An arginine stands out on one helix of the target, a DUF4148 domain-containing protein from Xanthomonas, offering a positive charge and hydrogen-bond donors. Small residues precede it along that helix, and a nearby loop presents a phenylalanine. Facing this site is a minibinder of 71 residues.

Target sequence: MKKTLMFMTFATCIGVFAGMSSVNVALAQQRASHAPDPLHAKVLARYEAINASLAEARKAGKLSNAQAAEIEKKLSWVRTDSATRAKQQGFVSAGESASYNRTLDEAEQTIRRGTSGSKH

Starting binder: SLKAVLDHIENLTANYTELAELIRRLEAAEGAGAPEGEIQDLREKVIIVTQRIPAEQVELERATEEWLASQ

Every structure here is computed, and every verdict on binding comes from assessing those models, with nothing measured. Each design makes swaps in the best binder so far, called the incumbent. Swaps always refer to binder positions, and the starting binder is the first incumbent.

## Design 1: positions 16 and 45

May I ask whether p.Tyr16Lys/p.Lys45His is bad news for binding?

Prediction: Yes, very bad news.

In the incumbent, Tyr16 on helix 1 has no lasting target contact, while Lys45 on helix 2 lies against target Phe91. The variant yields no reliable binding arrangement. Histidine may fit that ring less well than a flexible lysine, or Tyr16 may support the binder's fold, but neither swap is tested alone.

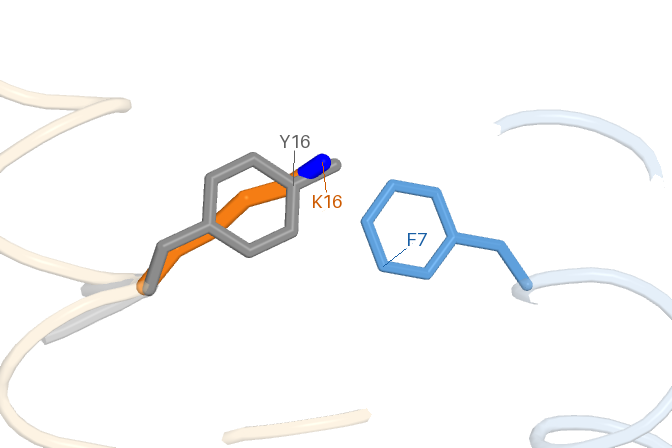
The p.Tyr16Lys swap near target Phe7, overlaid on the incumbent's pose, with the old side chain gray, the new one orange and the target's residues blue. Throughout, dashed lines are the polar contacts of just the one model drawn; the text goes by what most predictions agree on, which may be fewer bonds.

## Design 2: positions 18 and 40

What is the effect of p.Glu18Ala/p.Gln40Met on binding, in brief?

Prediction: Strongly negative.

Binder Glu18, on helix 1, rests against target Ser93 and Ala94 and hydrogen-bonds to the latter's backbone. Binder Gln40, on helix 2, touches and hydrogen-bonds to target Asn24. Alanine and methionine lack the polar groups for these bonds, which may be why the variant cannot be placed with confidence.

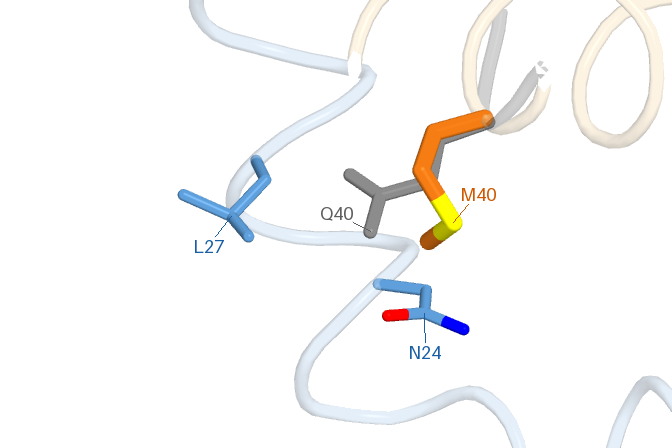
The p.Gln40Met swap, overlaid on the incumbent's pose, with target Asn24 and Leu27.

## Design 3: positions 11 and 41

Can you assess whether p.Asn11Leu/p.Asp41Met damages binding?

Prediction: It does; binding suffers badly.

Binder Asn11, on helix 1, sits against target Gly95 and hydrogen-bonds to target Ser99 and Arg102, whereas binder Asp41, on helix 2, only grazes target Ala28 and Ala32. No dependable complex emerges after the swaps. Leucine's inability to make those bonds is a plausible cause, though the methionine may contribute.

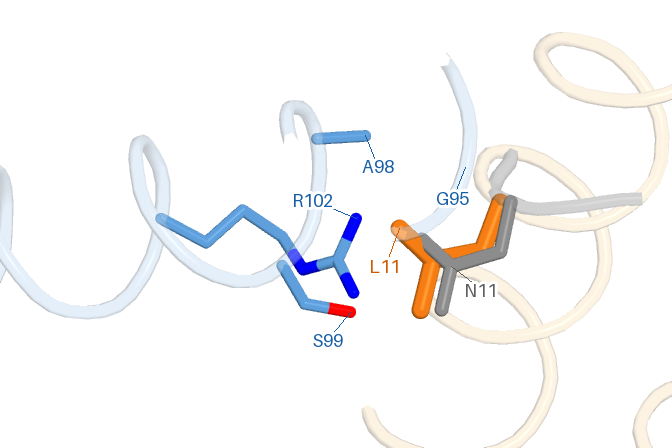
The p.Asn11Leu swap, overlaid on the incumbent's pose, with target Gly95, Ser99 and Arg102.

## Design 4: positions 11 and 44

Statement: p.Asn11Thr/p.Glu44Arg would impair recognition of the target. True?

Prediction: True, recognition would be impaired.

Binder Thr11 still touches target Gly95 and bonds to target Arg102, but loses the bond to target Ser99. On helix 2, position 44 trades contact with target Ala28 for a hydrogen bond to the backbone of target Gln89. The binder shifts and picks up contacts with target Lys2, Thr9 and Thr12, apparently too little to compensate. The starting binder remains the incumbent.

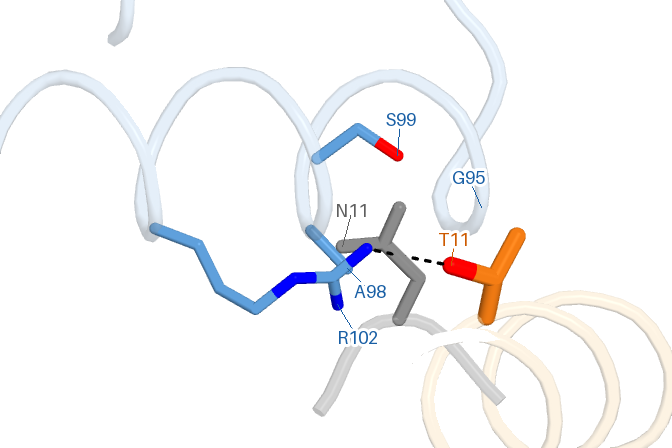
The p.Asn11Thr swap with target Gly95, Ala98, Ser99 and Arg102.

## Design 5: positions 44 and 61

If we swap in p.Glu44Arg/p.Glu61Tyr, does the binder hold onto the target any differently?

Prediction: Yes, it holds on better.

The pose shifts, and binder Arg44 again gives up target Ala28 for the backbone of target Gln89. A long side chain tipped with donors is well suited to reaching a backbone carbonyl. Position 61, also on helix 2, has no steady contact before or after. Arg44 is the more visible explanation, but its effect is not isolated. Both swaps enter the incumbent.

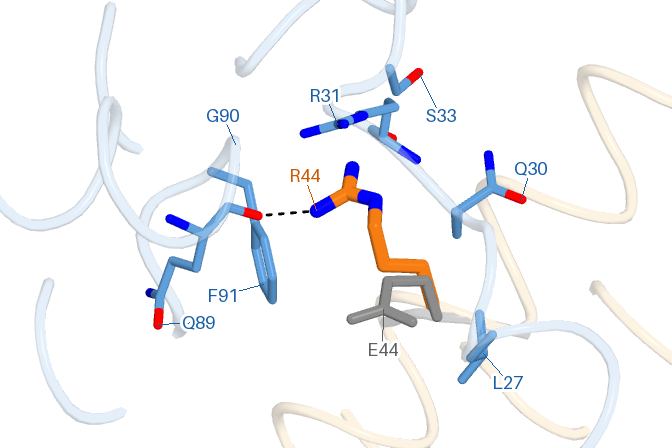
The p.Glu44Arg swap with target Gln89, Gly90 and Phe91, the old binder overlaid on the new pose.

## Design 6: positions 7 and 18

Would you say that p.Asp7Gly/p.Glu18Gln is bad news for binding?

Prediction: No, it is good news.

On helix 1, binder Asp7 gives up its packing and salt bridge with target Arg102, and Gly7 bonds to that arginine through its backbone instead. Binder Gln18 keeps the glutamate's contacts with target Ser93 and Ala94, so these seem to need no charge. As the pose adjusts, binder Lys3 is no longer close to target Arg102, possibly easing repulsion. The credit cannot be divided, and both swaps are carried forward.

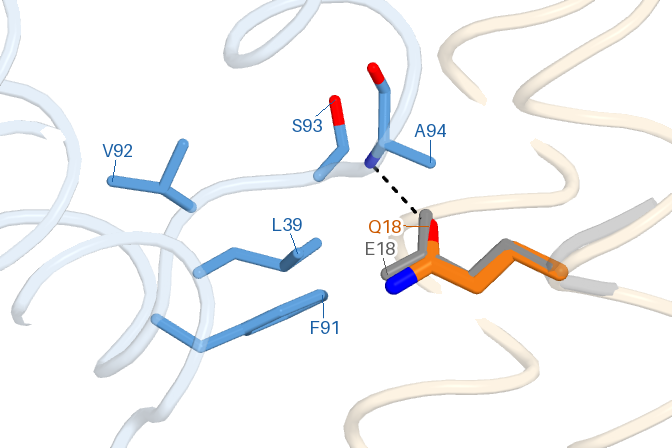
The p.Glu18Gln swap with target Ser93 and Ala94, the old binder overlaid on the new pose.

## Design 7: position 11

What is the effect of p.Asn11Asp on binding?

Prediction: Neutral.

In this incumbent, Asn11 touches target Gly95 and hydrogen-bonds to target Arg102. Aspartate, nearly the same shape, keeps the packing and forms a salt bridge with the arginine in a shifted pose. The cost of stripping water from a charge may cancel the added attraction. Asn11 stays.

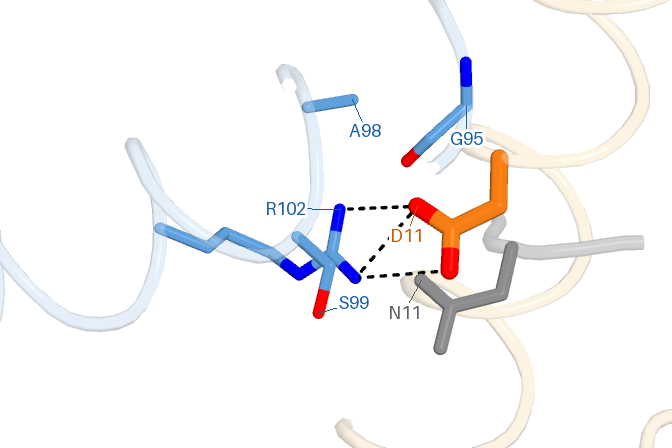
The p.Asn11Asp swap with target Gly95, Ala98, Ser99 and Arg102.

## Design 8: position 52

In your assessment, does p.Arg52Lys damage binding?

Prediction: It doesn't; binding improves.

Binder Arg52, on helix 2, forms a salt bridge with target Glu96 and a hydrogen bond to target Gln89, while lying near the like charge of target Arg85. Lysine keeps all of this and also nestles against target Ser93 and Glu96. Its smaller tip probably fits the space better. Here a lone swap earns the credit, and Lys52 joins the incumbent.

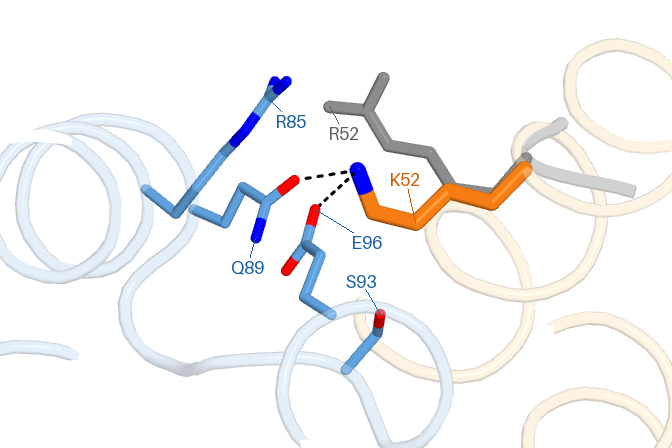
The p.Arg52Lys swap with target Arg85, Gln89, Ser93 and Glu96, the old binder overlaid on the new pose.

## Design 9: positions 14 and 41

Statement: p.Ala14Leu/p.Asp41Ser would impair recognition. True?

Prediction: Not true; recognition stays steady.

Binder Leu14, on helix 1, meets target Ala94 just as alanine does, and position 41 has no persistent contact either way. A shift lets binder Arg44 lean on target Gln89 and bond to the backbone of target Gln88, yet these additions bring no clear predicted gain. The incumbent stands.

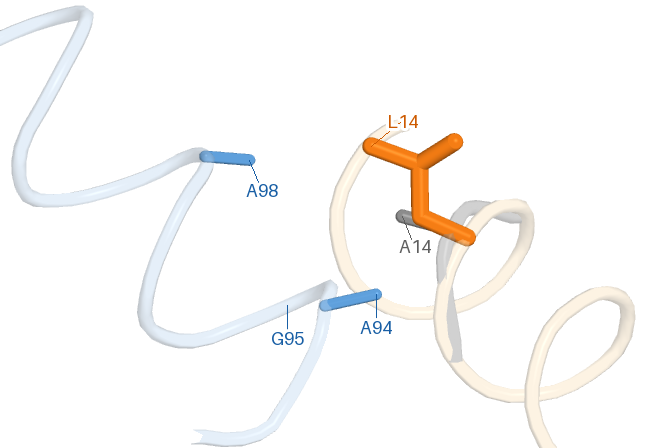
The p.Ala14Leu swap with target Ala94, Gly95 and Ala98, the old binder overlaid on the new pose.

## Design 10: position 47

With p.Ile47Trp swapped in, does the binder hold on any differently?

Prediction: Not really; much the same as before.

Although its helix 2 neighbor Ile48 touches target Gln89 and Phe91, binder Ile47 has no steady partner. Tryptophan finds none either, even as the pose moves. A large ring presumably adds little without a surface to cover, and it is not kept.

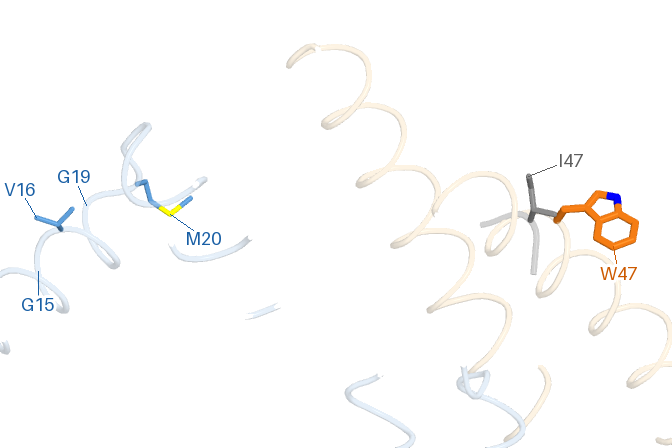
The p.Ile47Trp swap with target Gly15, Val16, Gly19 and Met20.

## Design 11: position 45

If you don't mind my asking, is p.Lys45Met bad news for binding?

Prediction: No, neither good nor bad.

Binder Lys45 and its replacement both lie against target Phe91, despite a change in pose. Methionine resembles lysine's hydrocarbon stem without the charged end, which suggests that this contact depends on flexible nonpolar packing more than on charge. The incumbent keeps lysine.

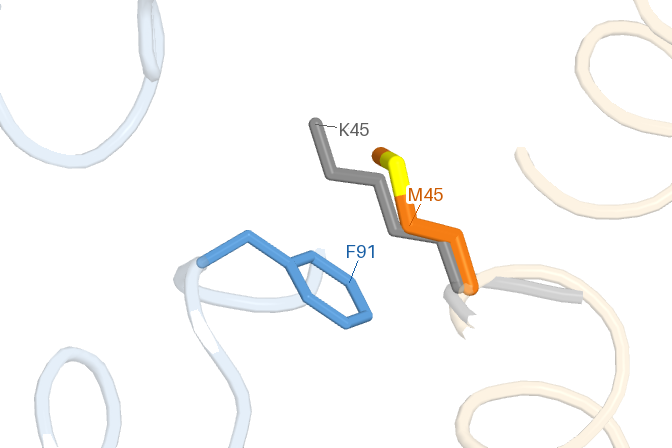
The p.Lys45Met swap with target Phe91, the old binder overlaid on the new pose.

## Design 12: position 11

What does p.Asn11Leu alone do to binding?

Prediction: Negative.

The binder shifts, and Leu11 still covers target Gly95 but loses the hydrogen bonds to target Ser99 and Arg102. Leucine is close to asparagine in shape, so the missing polarity is the likely cause. This also supports assigning it part of the loss in design 3. The swap is dropped.

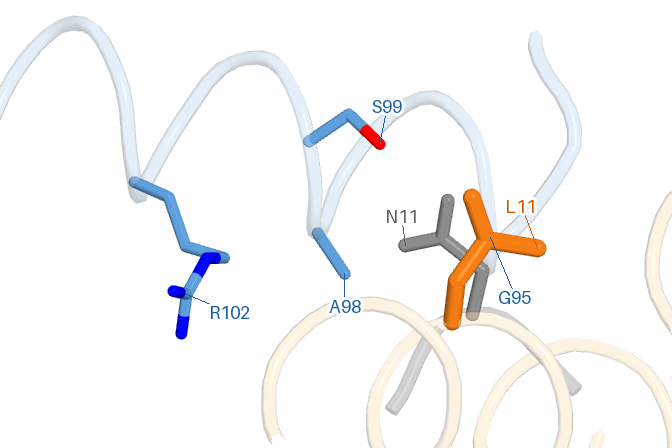
The p.Asn11Leu swap with target Gly95, Ala98, Ser99 and Arg102.

## Design 13: positions 11 and 41

Can you judge whether p.Asn11Ser/p.Asp41His damages binding?

Prediction: It doesn't; binding is stable.

Binder Ser11 loses target Ser99 but keeps the bond to target Arg102, and both touches target Gly95 and bonds to its backbone. Position 41 still has no regular partner. In the shifted pose, binder Arg44 gains the same contacts as in design 9. The bond to target Ser99 thus appears replaceable, so its loss may not fully explain design 4. The incumbent is unchanged.

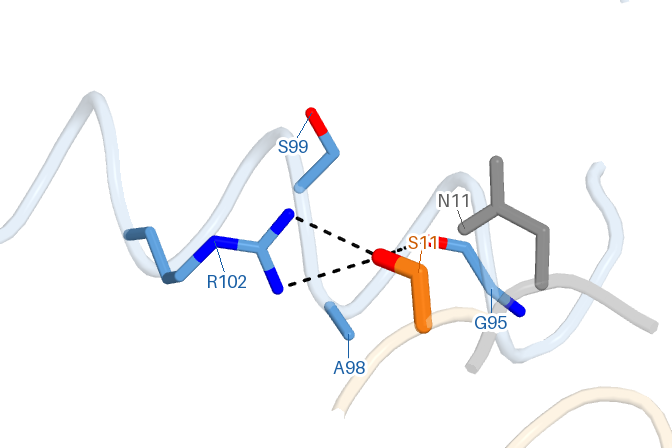
The p.Asn11Ser swap with target Gly95, Ala98, Ser99 and Arg102.

## Design 14: positions 11 and 14

Statement: p.Asn11Leu/p.Ala14Pro would impair recognition. True?

Prediction: True, recognition would be severely impaired.

No trustworthy pose is found. Leucine cannot supply the hydrogen bonds of binder Asn11, and proline replaces the alanine resting on target Ala94. Since the loss exceeds that from leucine alone, proline seems to add harm, probably by distorting helix 1, as it lacks a backbone amide hydrogen. Neither swap is kept.

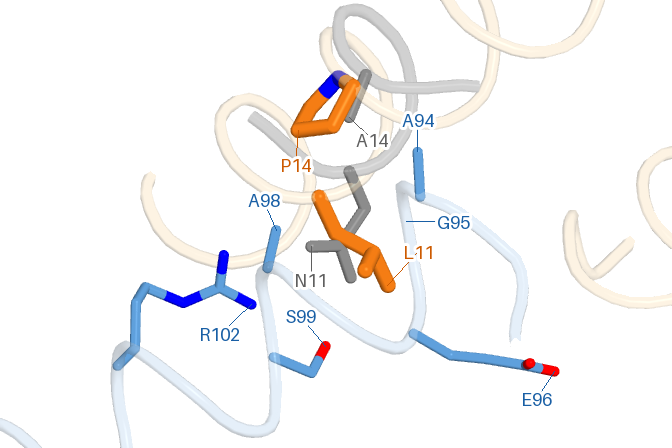
The p.Asn11Leu/p.Ala14Pro swaps, overlaid on the incumbent's pose, with target Ala94, Gly95, Ser99 and Arg102.

## Design 15: positions 15 and 50

If we introduce p.Asn15Tyr/p.Thr50Ile, does the binder's hold change?

Prediction: Not really; it is about the same.

Binder Asn15, on helix 1, hydrogen-bonds to the backbone of target Gly95, whereas tyrosine lies against that glycine. Position 50, on helix 2, makes no consistent contact in either form. The pose moves, and binder Glu10 slips off target Ala98. New packing may roughly offset the losses, and the incumbent stays.

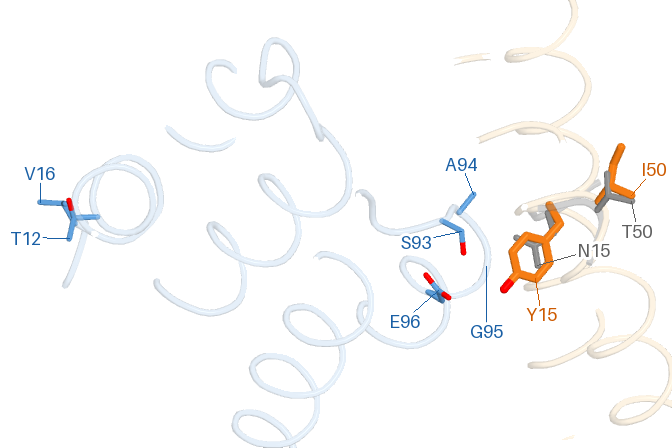
The p.Asn15Tyr/p.Thr50Ile swaps with target Thr12, Val16 and Ser93 through Glu96.

## Design 16: positions 11 and 18

May I ask if p.Asn11Asp/p.Gln18Asp is bad news for binding?

Prediction: Yes, it is bad news.

Binder Asp11 forms a salt bridge with target Arg102 but lacks the bond to target Ser99. Binder Asp18 still touches target Ala94, yet loses the bond to its backbone and the contact with target Ser93. With the pose shifted, binder Lys52 also stops packing against target Glu96. Because Asp11 is neutral in design 7, albeit on an earlier incumbent, the shorter reach at position 18 is the likelier cause. Both swaps are set aside.

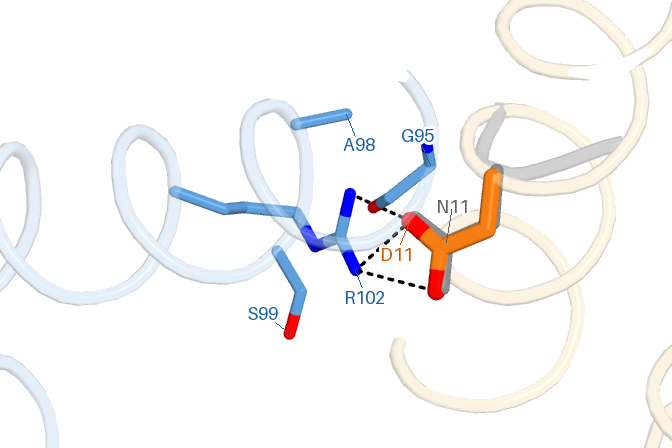
The p.Asn11Asp swap with target Gly95, Ser99 and Arg102, the old binder overlaid on the new pose.

## Design 17: positions 14 and 50

How would you describe the effect of p.Ala14Met/p.Thr50His on binding?

Prediction: Neutral.

The pose shifts, but binder Met14 meets only target Ala94, as alanine does, and position 50 remains without a steady partner. As with leucine, extra bulk at position 14 seems to find room but nothing more to grip. The incumbent is retained.

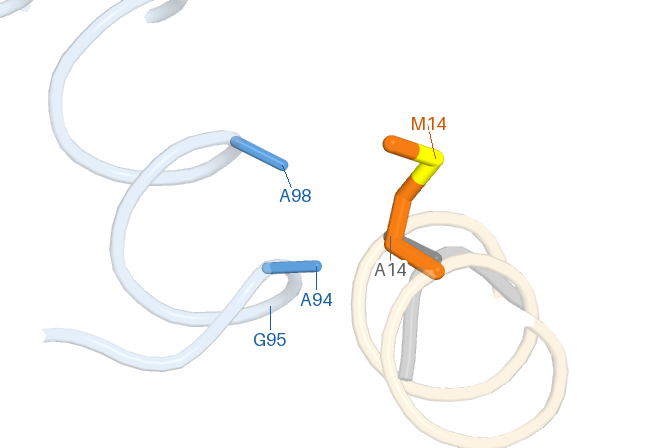
The p.Ala14Met swap with target Ala94, Gly95 and Ala98.

## What this target asks of a binder

The best overall is design 8, which carries p.Asp7Gly/p.Glu18Gln/p.Glu44Arg/p.Arg52Lys/p.Glu61Tyr. It is predicted to bind far better than the start, with a confidently modelled interface.

Final binder: SLKAVLGHIENLTANYTQLAELIRRLEAAEGAGAPEGEIQDLRRKVIIVTQKIPAEQVELYRATEEWLASQ

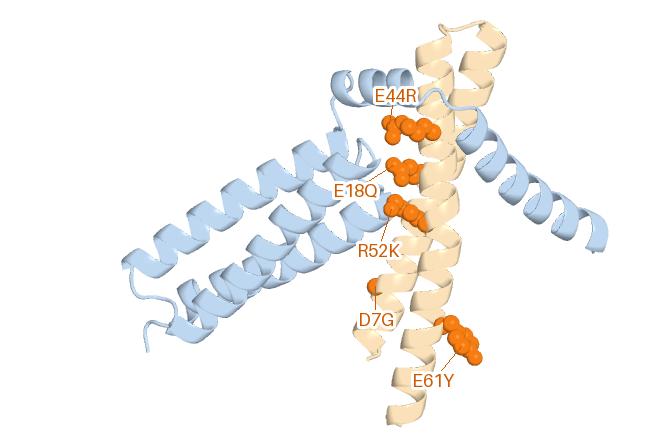
The final complex, with the target pale blue, the binder pale orange and the side chains that differ from the start as orange spheres.

On helix 1, the predictions favor surrounding target Arg102 with polar partners: the binder's Gly7 backbone, an acidic Glu10 and a small polar residue at position 11. Asparagine, aspartate and serine all serve there, while threonine appears only in a poorer pair. Binder Lys3 pairs with target Glu106, and position 18 is best given glutamine's reach to the backbone of target Ala94. Positions 14 and 15 tolerate larger side chains without clear benefit.

On helix 2, they favor nonpolar surface from binder positions 45, 48 and 49 against target Phe91, and lysine over arginine at position 52, beside target Glu96. An arginine at position 44, reaching the backbone of target Gln89, probably helps as well. Added bulk at binder positions 41, 47 and 50 brings no expected gain. The predictions argue against leucine at position 11, proline at position 14 and, on the evidence of paired swaps, a shortened side chain at position 18.